# Reviewing a minibinder against a nucleotidyltransferase domain

The binder covered a surface where helices, a strand and nearby loops brought hydrophobic and acidic side chains together. That surface belonged to a nucleotidyltransferase domain-containing protein from the Terrabacteria group. All structures and binding effects described here were computed, and are best read as reasonable guesses rather than measurements.

Target sequence: MGAEGAREPVTAGAENAPHTGATGIPDQVRSALRACFQAYPWVKRVLVFGSRARGDAEERSDIDLAVEAPGASEHQWLELYFAIEELDTLLKIDLVRLEHASDELRREILSHGVTVYERS

Starting binder, 68 residues: QSALVRFLISVYESKGFRSPNLEDRVSQFLSQAEYIEENPEEENYEKIKKALERRGERIEKDIKKELQ

The binder made contact mainly through its second and third helices. Each round was built on and compared with the best design so far, called the reference.

## 1. Arg55Trp

The binder was first modified through Arg55Trp, and its predicted affinity fell. Arg55, on the third helix, had rested against the target's Tyr81 and formed salt bridges with Glu85 and Asp94. Tryptophan touched Leu78 and Tyr81 and hydrogen-bonded to the latter, but this apparently could not make up for the lost charge pairing.

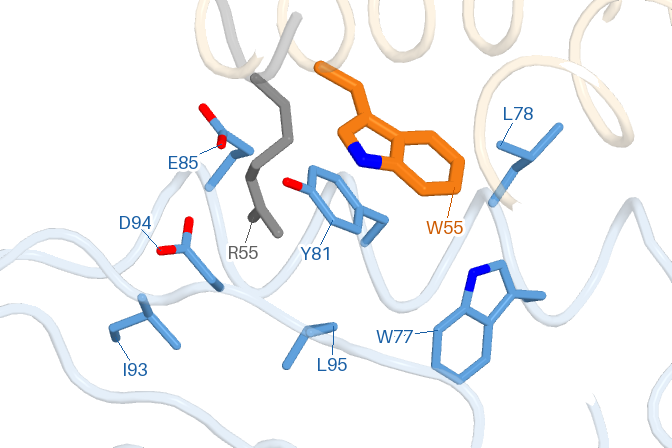
Arg55Trp near the target's Leu78, Tyr81, Glu85 and Asp94, with the old side chain gray, the new one orange and target residues blue. These views use one predicted model apiece and draw its polar contacts as dashes; the discussion ignores those that don't recur across predictions.

## 2. Arg54Lys

Next came Arg54Lys, which tended to leave modelled binding alone. The neighboring third-helix arginine had paired with the target's Glu85, whereas lysine found no lasting partner. That salt bridge therefore seemed to contribute little, and the starting design remained the reference.

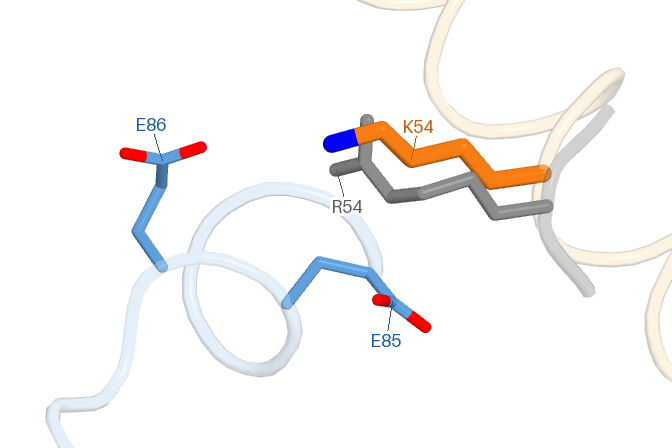
Arg54Lys beside the target's Glu85 and Glu86.

## 3. Asn21Val

According to the model, Asn21Val likely enhanced binding. Both residues, on the second helix, lay against the target's Phe49. The partner was unchanged, but a nonpolar valine plausibly suited the aromatic ring better than an amide, which is costly to strip of water. This design became the reference.

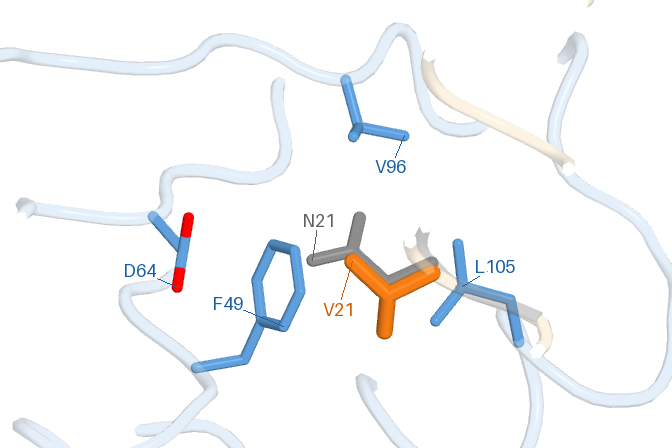
Asn21Val among the target's Phe49, Asp64, Val96 and Leu105.

## 4. Arg55Met

The binder with Arg55Met was expected to bind far less avidly than the reference. In the new reference, Arg55 lay along the target's Tyr81, Asp94 and Leu95, pairing with the aspartate and hydrogen-bonding to the Leu95 backbone. Methionine is long and flexible but can supply neither polar interaction. The variant could not be placed reliably on the target, so its own contacts were unknown.

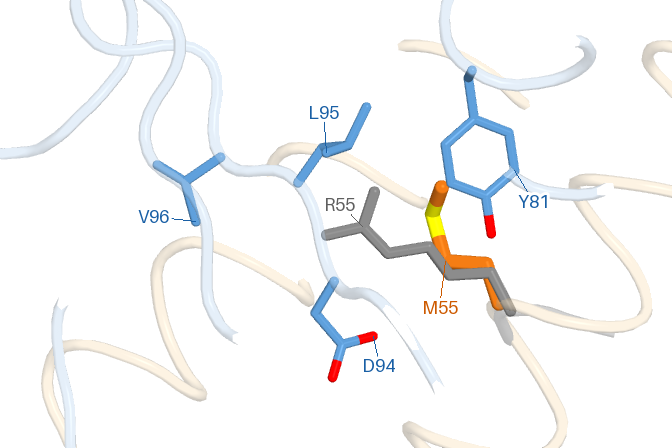
Arg55Met laid onto the earlier design's pose, near the target's Tyr81, Asp94 and Leu95.

## 5. Arg55Trp

Against the Val21 reference, Arg55Trp was predicted to make a much poorer binder. Tryptophan kept only the contact with the target's Tyr81, giving up Asp94 and Leu95, and the binder's Leu52 lost touch with Tyr81. A new hydrogen bond from the binder's Gln32 to the target's Glu74 evidently did not compensate.

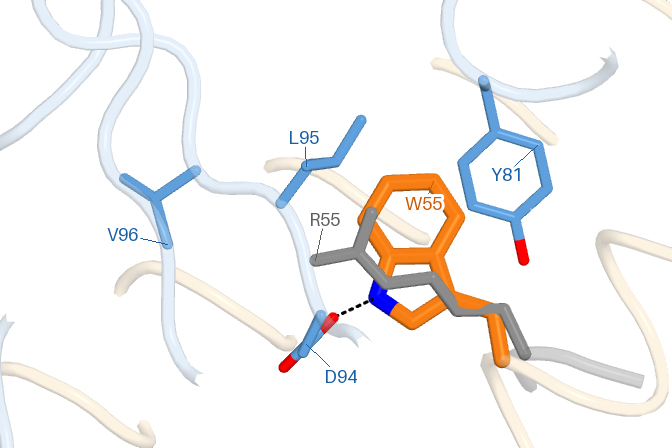
Arg55Trp beside the target's Tyr81, Asp94, Leu95 and Val96.

## 6. Arg58Leu

With the Arg58Leu mutation, computed affinity dropped. One helical turn beyond position 55, Arg58 had formed salt bridges with the target's Glu85 and Asp94 and touched Lys92. Leucine, shorter and uncharged, held none of these, suggesting that the acidic patch favored a positive partner. The binder's Asp24 and Gln28 also rearranged their contacts.

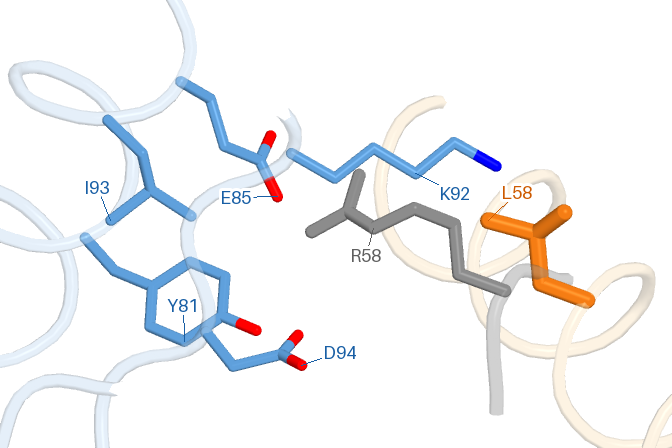
Arg58Leu near the target's Glu85, Lys92 and Asp94.

## 7. Arg55Lys

Arg55Lys tended to worsen binding in the predictions. Lysine kept the charge and still met the target's Tyr81, but lost both the Asp94 salt bridge and the hydrogen bond to the Leu95 backbone. The binder's Ala51 and Leu52 lost contacts too. Charge alone thus seemed insufficient: arginine's broad guanidinium group can engage several partners at once.

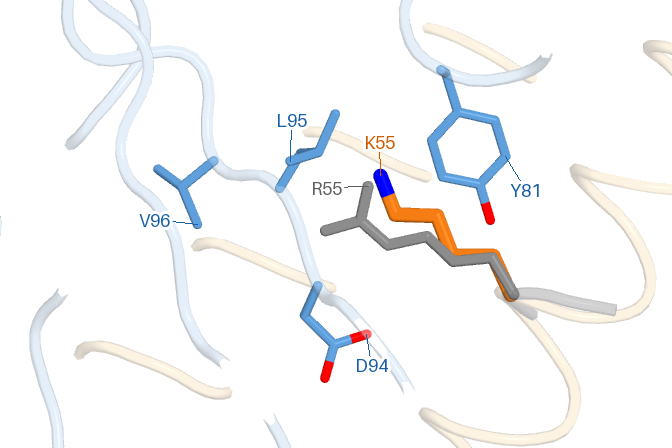
Arg55Lys beside the target's Tyr81, Asp94 and Leu95.

## 8. Pro20Ser + Arg55Met

The model indicated that Pro20Ser + Arg55Met likely diminished binding greatly. Pro20, on the second helix, had leaned on the target's Glu104, while serine only grazed Leu105 and Glu108. Methionine reached the target's Leu78 and Tyr81 but not Asp94 or Leu95. Since Arg55Met alone had already fared very badly, the serine's effect could not be judged.

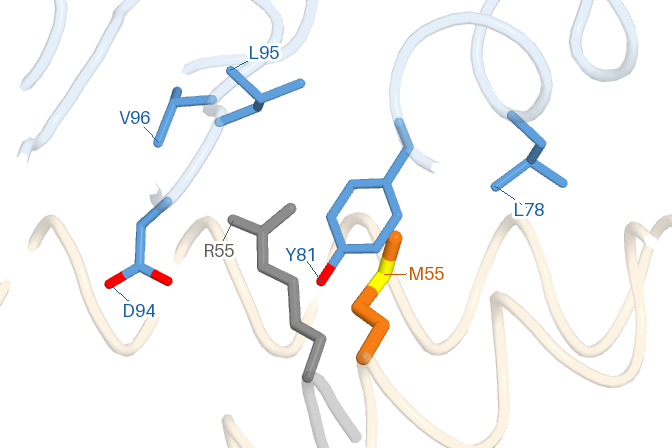
Arg55Met among the target's Leu78, Tyr81, Asp94 and Leu95.

## 9. Gln28Pro + Arg58Lys

A binder carrying Gln28Pro + Arg58Lys was expected to hold the target far less avidly than the reference. No trustworthy binding arrangement emerged. Gln28 had hydrogen-bonded to the backbone of the target's Arg97 and touched His100. Proline cannot make that bond and might have distorted the second helix, while lysine might have missed Arg58's salt bridges to the target's Glu85 and Asp94. Neither mutation was tested alone.

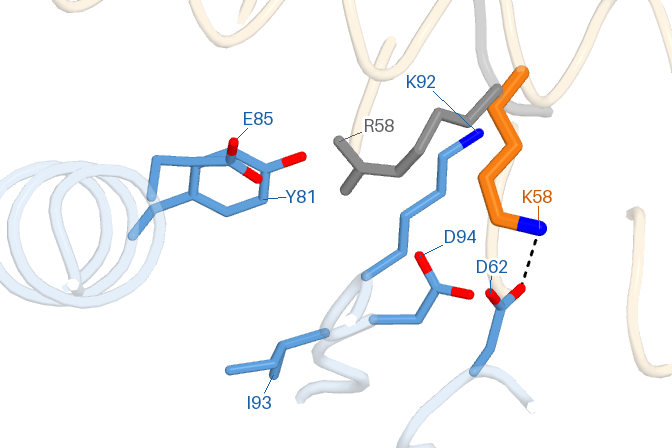
Arg58Lys near the target's Glu85, Lys92 and Asp94.

## 10. Ala51Phe

Relative to the reference, Ala51Phe was predicted to give a far better binder. The small third-helix alanine had touched the target's Phe82 and Glu85. Phenylalanine kept both and extended to Leu78 and Tyr81, probably filling unused space on this hydrophobic helix face.

The binder's second helix also changed partners. Asp24 lost its hydrogen bonds to the target's Ser102 and met Val96, Gln28 traded the Arg97 backbone for Trp77, and Pro20 gained Leu105. This design became the reference.

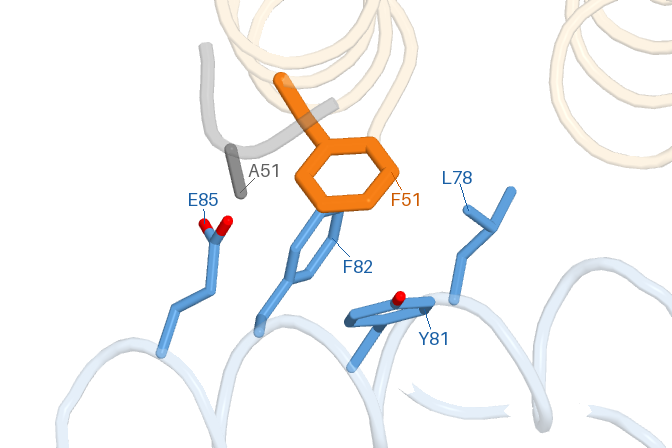
Ala51Phe against the target's Leu78, Tyr81, Phe82 and Glu85.

## 11. Arg54Gln

When the binder was modified through Arg54Gln, its predicted affinity held steady. Glutamine gave up the salt bridge to the target's Glu85 without forming a stable replacement. As with lysine earlier, that pairing appeared dispensable, this time along with the charge itself. The mutation was not kept.

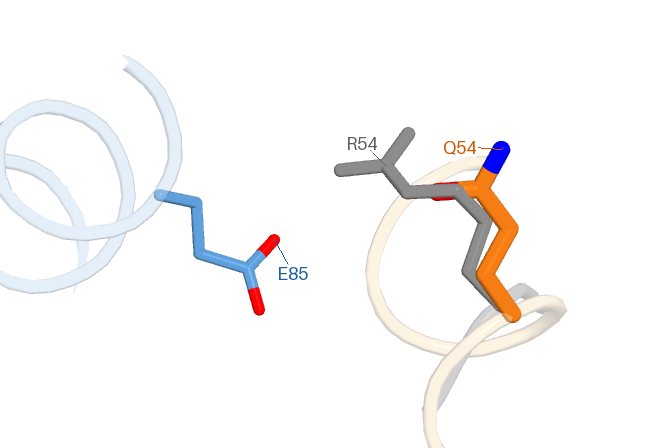
Arg54Gln beside the target's Glu85.

## 12. Pro20Leu + Lys47Arg

The pair Pro20Leu + Lys47Arg tended to leave computed binding where it was. Leucine met the target's Glu104 and Leu105, as proline had. On the third helix, arginine reproduced lysine's contact with the target's Phe82 and its salt bridge to Glu86. Similar chemistry met the same partners, and the reference stayed in place.

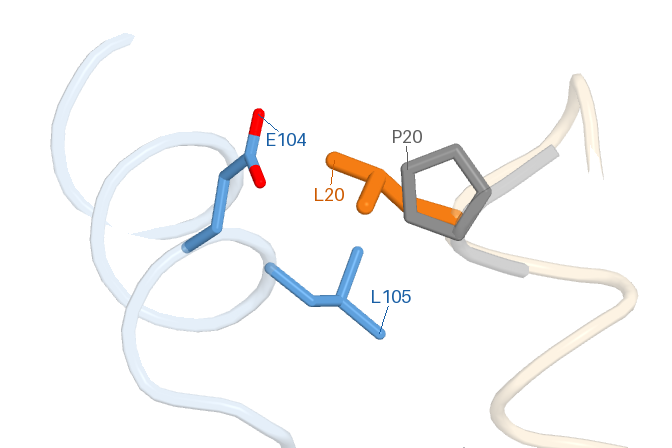
Pro20Leu against the target's Glu104 and Leu105.

## 13. Lys47Arg + Glu60Ile

By the model's account, Lys47Arg + Glu60Ile likely strengthened binding. Arg47 again retained the target's Phe82 and Glu86 as partners, while third-helix position 60 had no persistent target contact before or after. Elsewhere, the binder's Asn44 gained the target's Phe82, but Arg25 lost a contact with Asp94 and Arg58 one with Lys92.

These contacts did not clearly explain the gain, and neither mutation was isolated. Both were carried into the new reference.

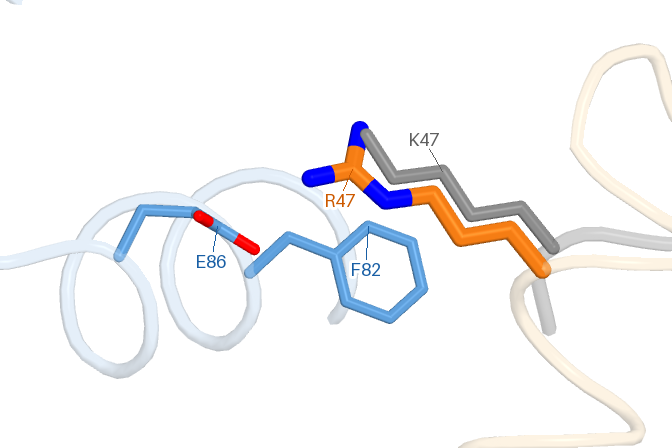
Lys47Arg beside the target's Phe82 and Glu86.

## 14. Asp24Gln

With Asp24Gln, the binder was expected to bind much less avidly than the reference. Asp24, on the second helix, had sat against the target's Val96 and Leu105. Glutamine kept these, added Ala101 and hydrogen-bonded to the His100 backbone, while the binder's Gln28 switched from the target's Trp77 back to the Arg97 backbone. The added contacts did not account for the loss, though the longer side chain or missing charge may have altered how the helix sat.

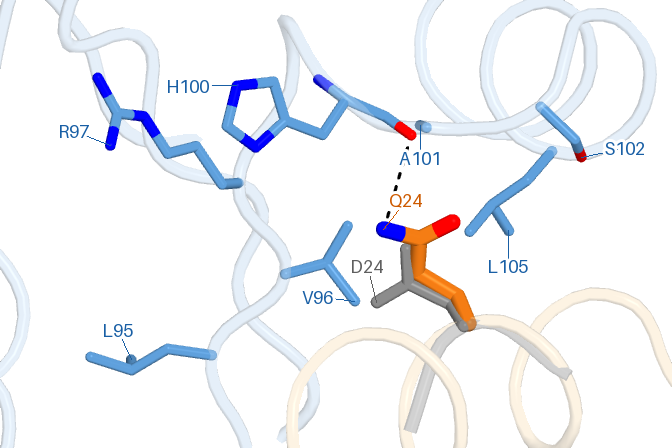
Asp24Gln among the target's Val96, His100, Ala101 and Leu105.

## 15. Val21Asn

Set against the reference, Val21Asn was predicted to leave a poorer binder. The restored asparagine still touched the target's Phe49 and even hydrogen-bonded to Asp64, while the binder's Glu42 lost some contact with the target's His75. The reversal agreed with round 3, suggesting that a nonpolar neighbor for Phe49 was worth more than the extra hydrogen bond.

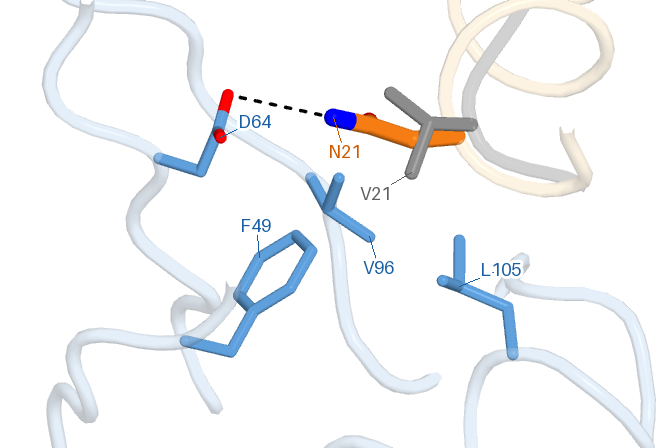
Val21Asn near the target's Phe49 and Asp64.

## 16. Val21Asn + Gln32Ser

Under Val21Asn + Gln32Ser, modelled affinity fell sharply. Asn21 made the same contacts as in round 15. On the second helix, Ser32 preserved glutamine's hydrogen bond to the target's Glu74, but no longer nestled against Glu74 and Leu78. The drop exceeded that for Val21Asn alone, implying that the length of Gln32 mattered, at least in this background.

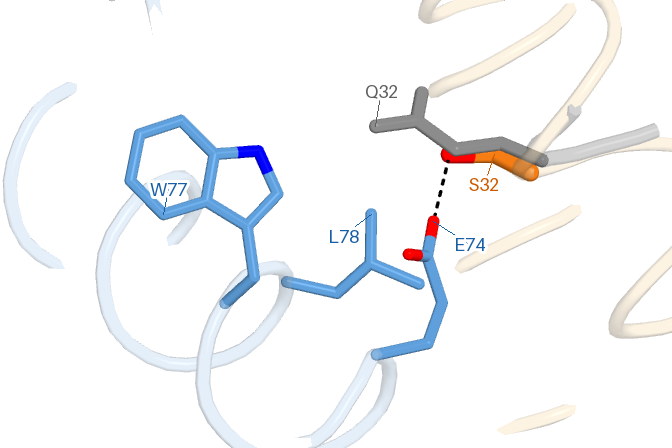
Gln32Ser beside the target's Glu74, Trp77 and Leu78.

## 17. Glu42Asp

Glu42Asp tended to make no difference to predicted binding. In the loop preceding the third helix, the shorter aspartate kept the hydrogen bond to the target's His75 but lost the close packing. The binder's Glu43 took up contact with His75, perhaps compensating, although it also approached the like-charged Glu79 of the target. The reference was retained.

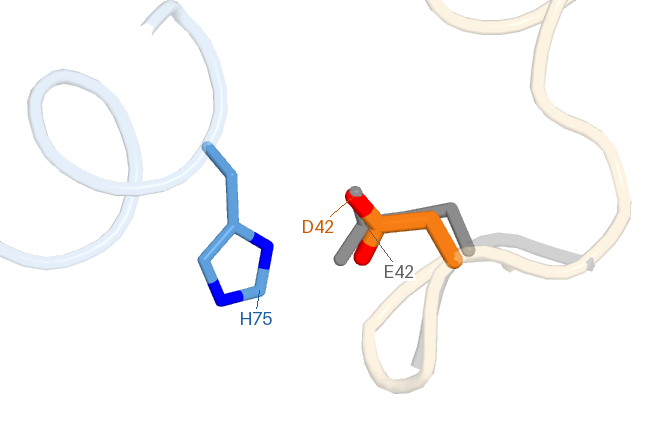
Glu42Asp beside the target's His75.

## What the target favored

The best design came from round 13 and carried Asn21Val + Lys47Arg + Ala51Phe + Glu60Ile. It was predicted to bind far better than the starting design, with a confidently modelled interface.

Final binder: QSALVRFLISVYESKGFRSPVLEDRVSQFLSQAEYIEENPEEENYERIKKFLERRGERIIKDIKKELQ

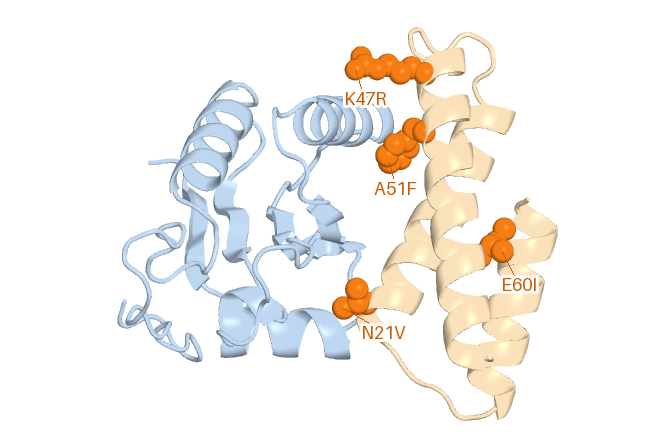
The final complex, with the target pale blue, the binder pale orange and side chains that differ from the start shown as orange spheres.

The predictions favored nonpolar side chains on the target's hydrophobic patches: a large aromatic at binder position 51 against Leu78, Tyr81 and Phe82, and valine at 21 against Phe49. Beside these, they favored arginines at binder positions 55 and 58, both paired with the target's Asp94 in the final design. On the binder's second helix, they supported keeping the short Asp24 against the target's Val96 and Leu105, and the longer Gln32 across Glu74 and Leu78.

Binder positions 54 and 42 tolerated the substitutions tried. Leucine at 20 and arginine at 47 were accommodated together, and Arg47 with Ile60 was favored only as a pair.

The predictions argued against replacing Arg55, even with lysine, and against leucine at 58, glutamine at 24 or asparagine at 21. Proline at 28 and serine at 32 were also suspect, though tested only in combinations. An added hydrogen bond was no assurance of better predicted binding when the side chain otherwise suited its surroundings poorly.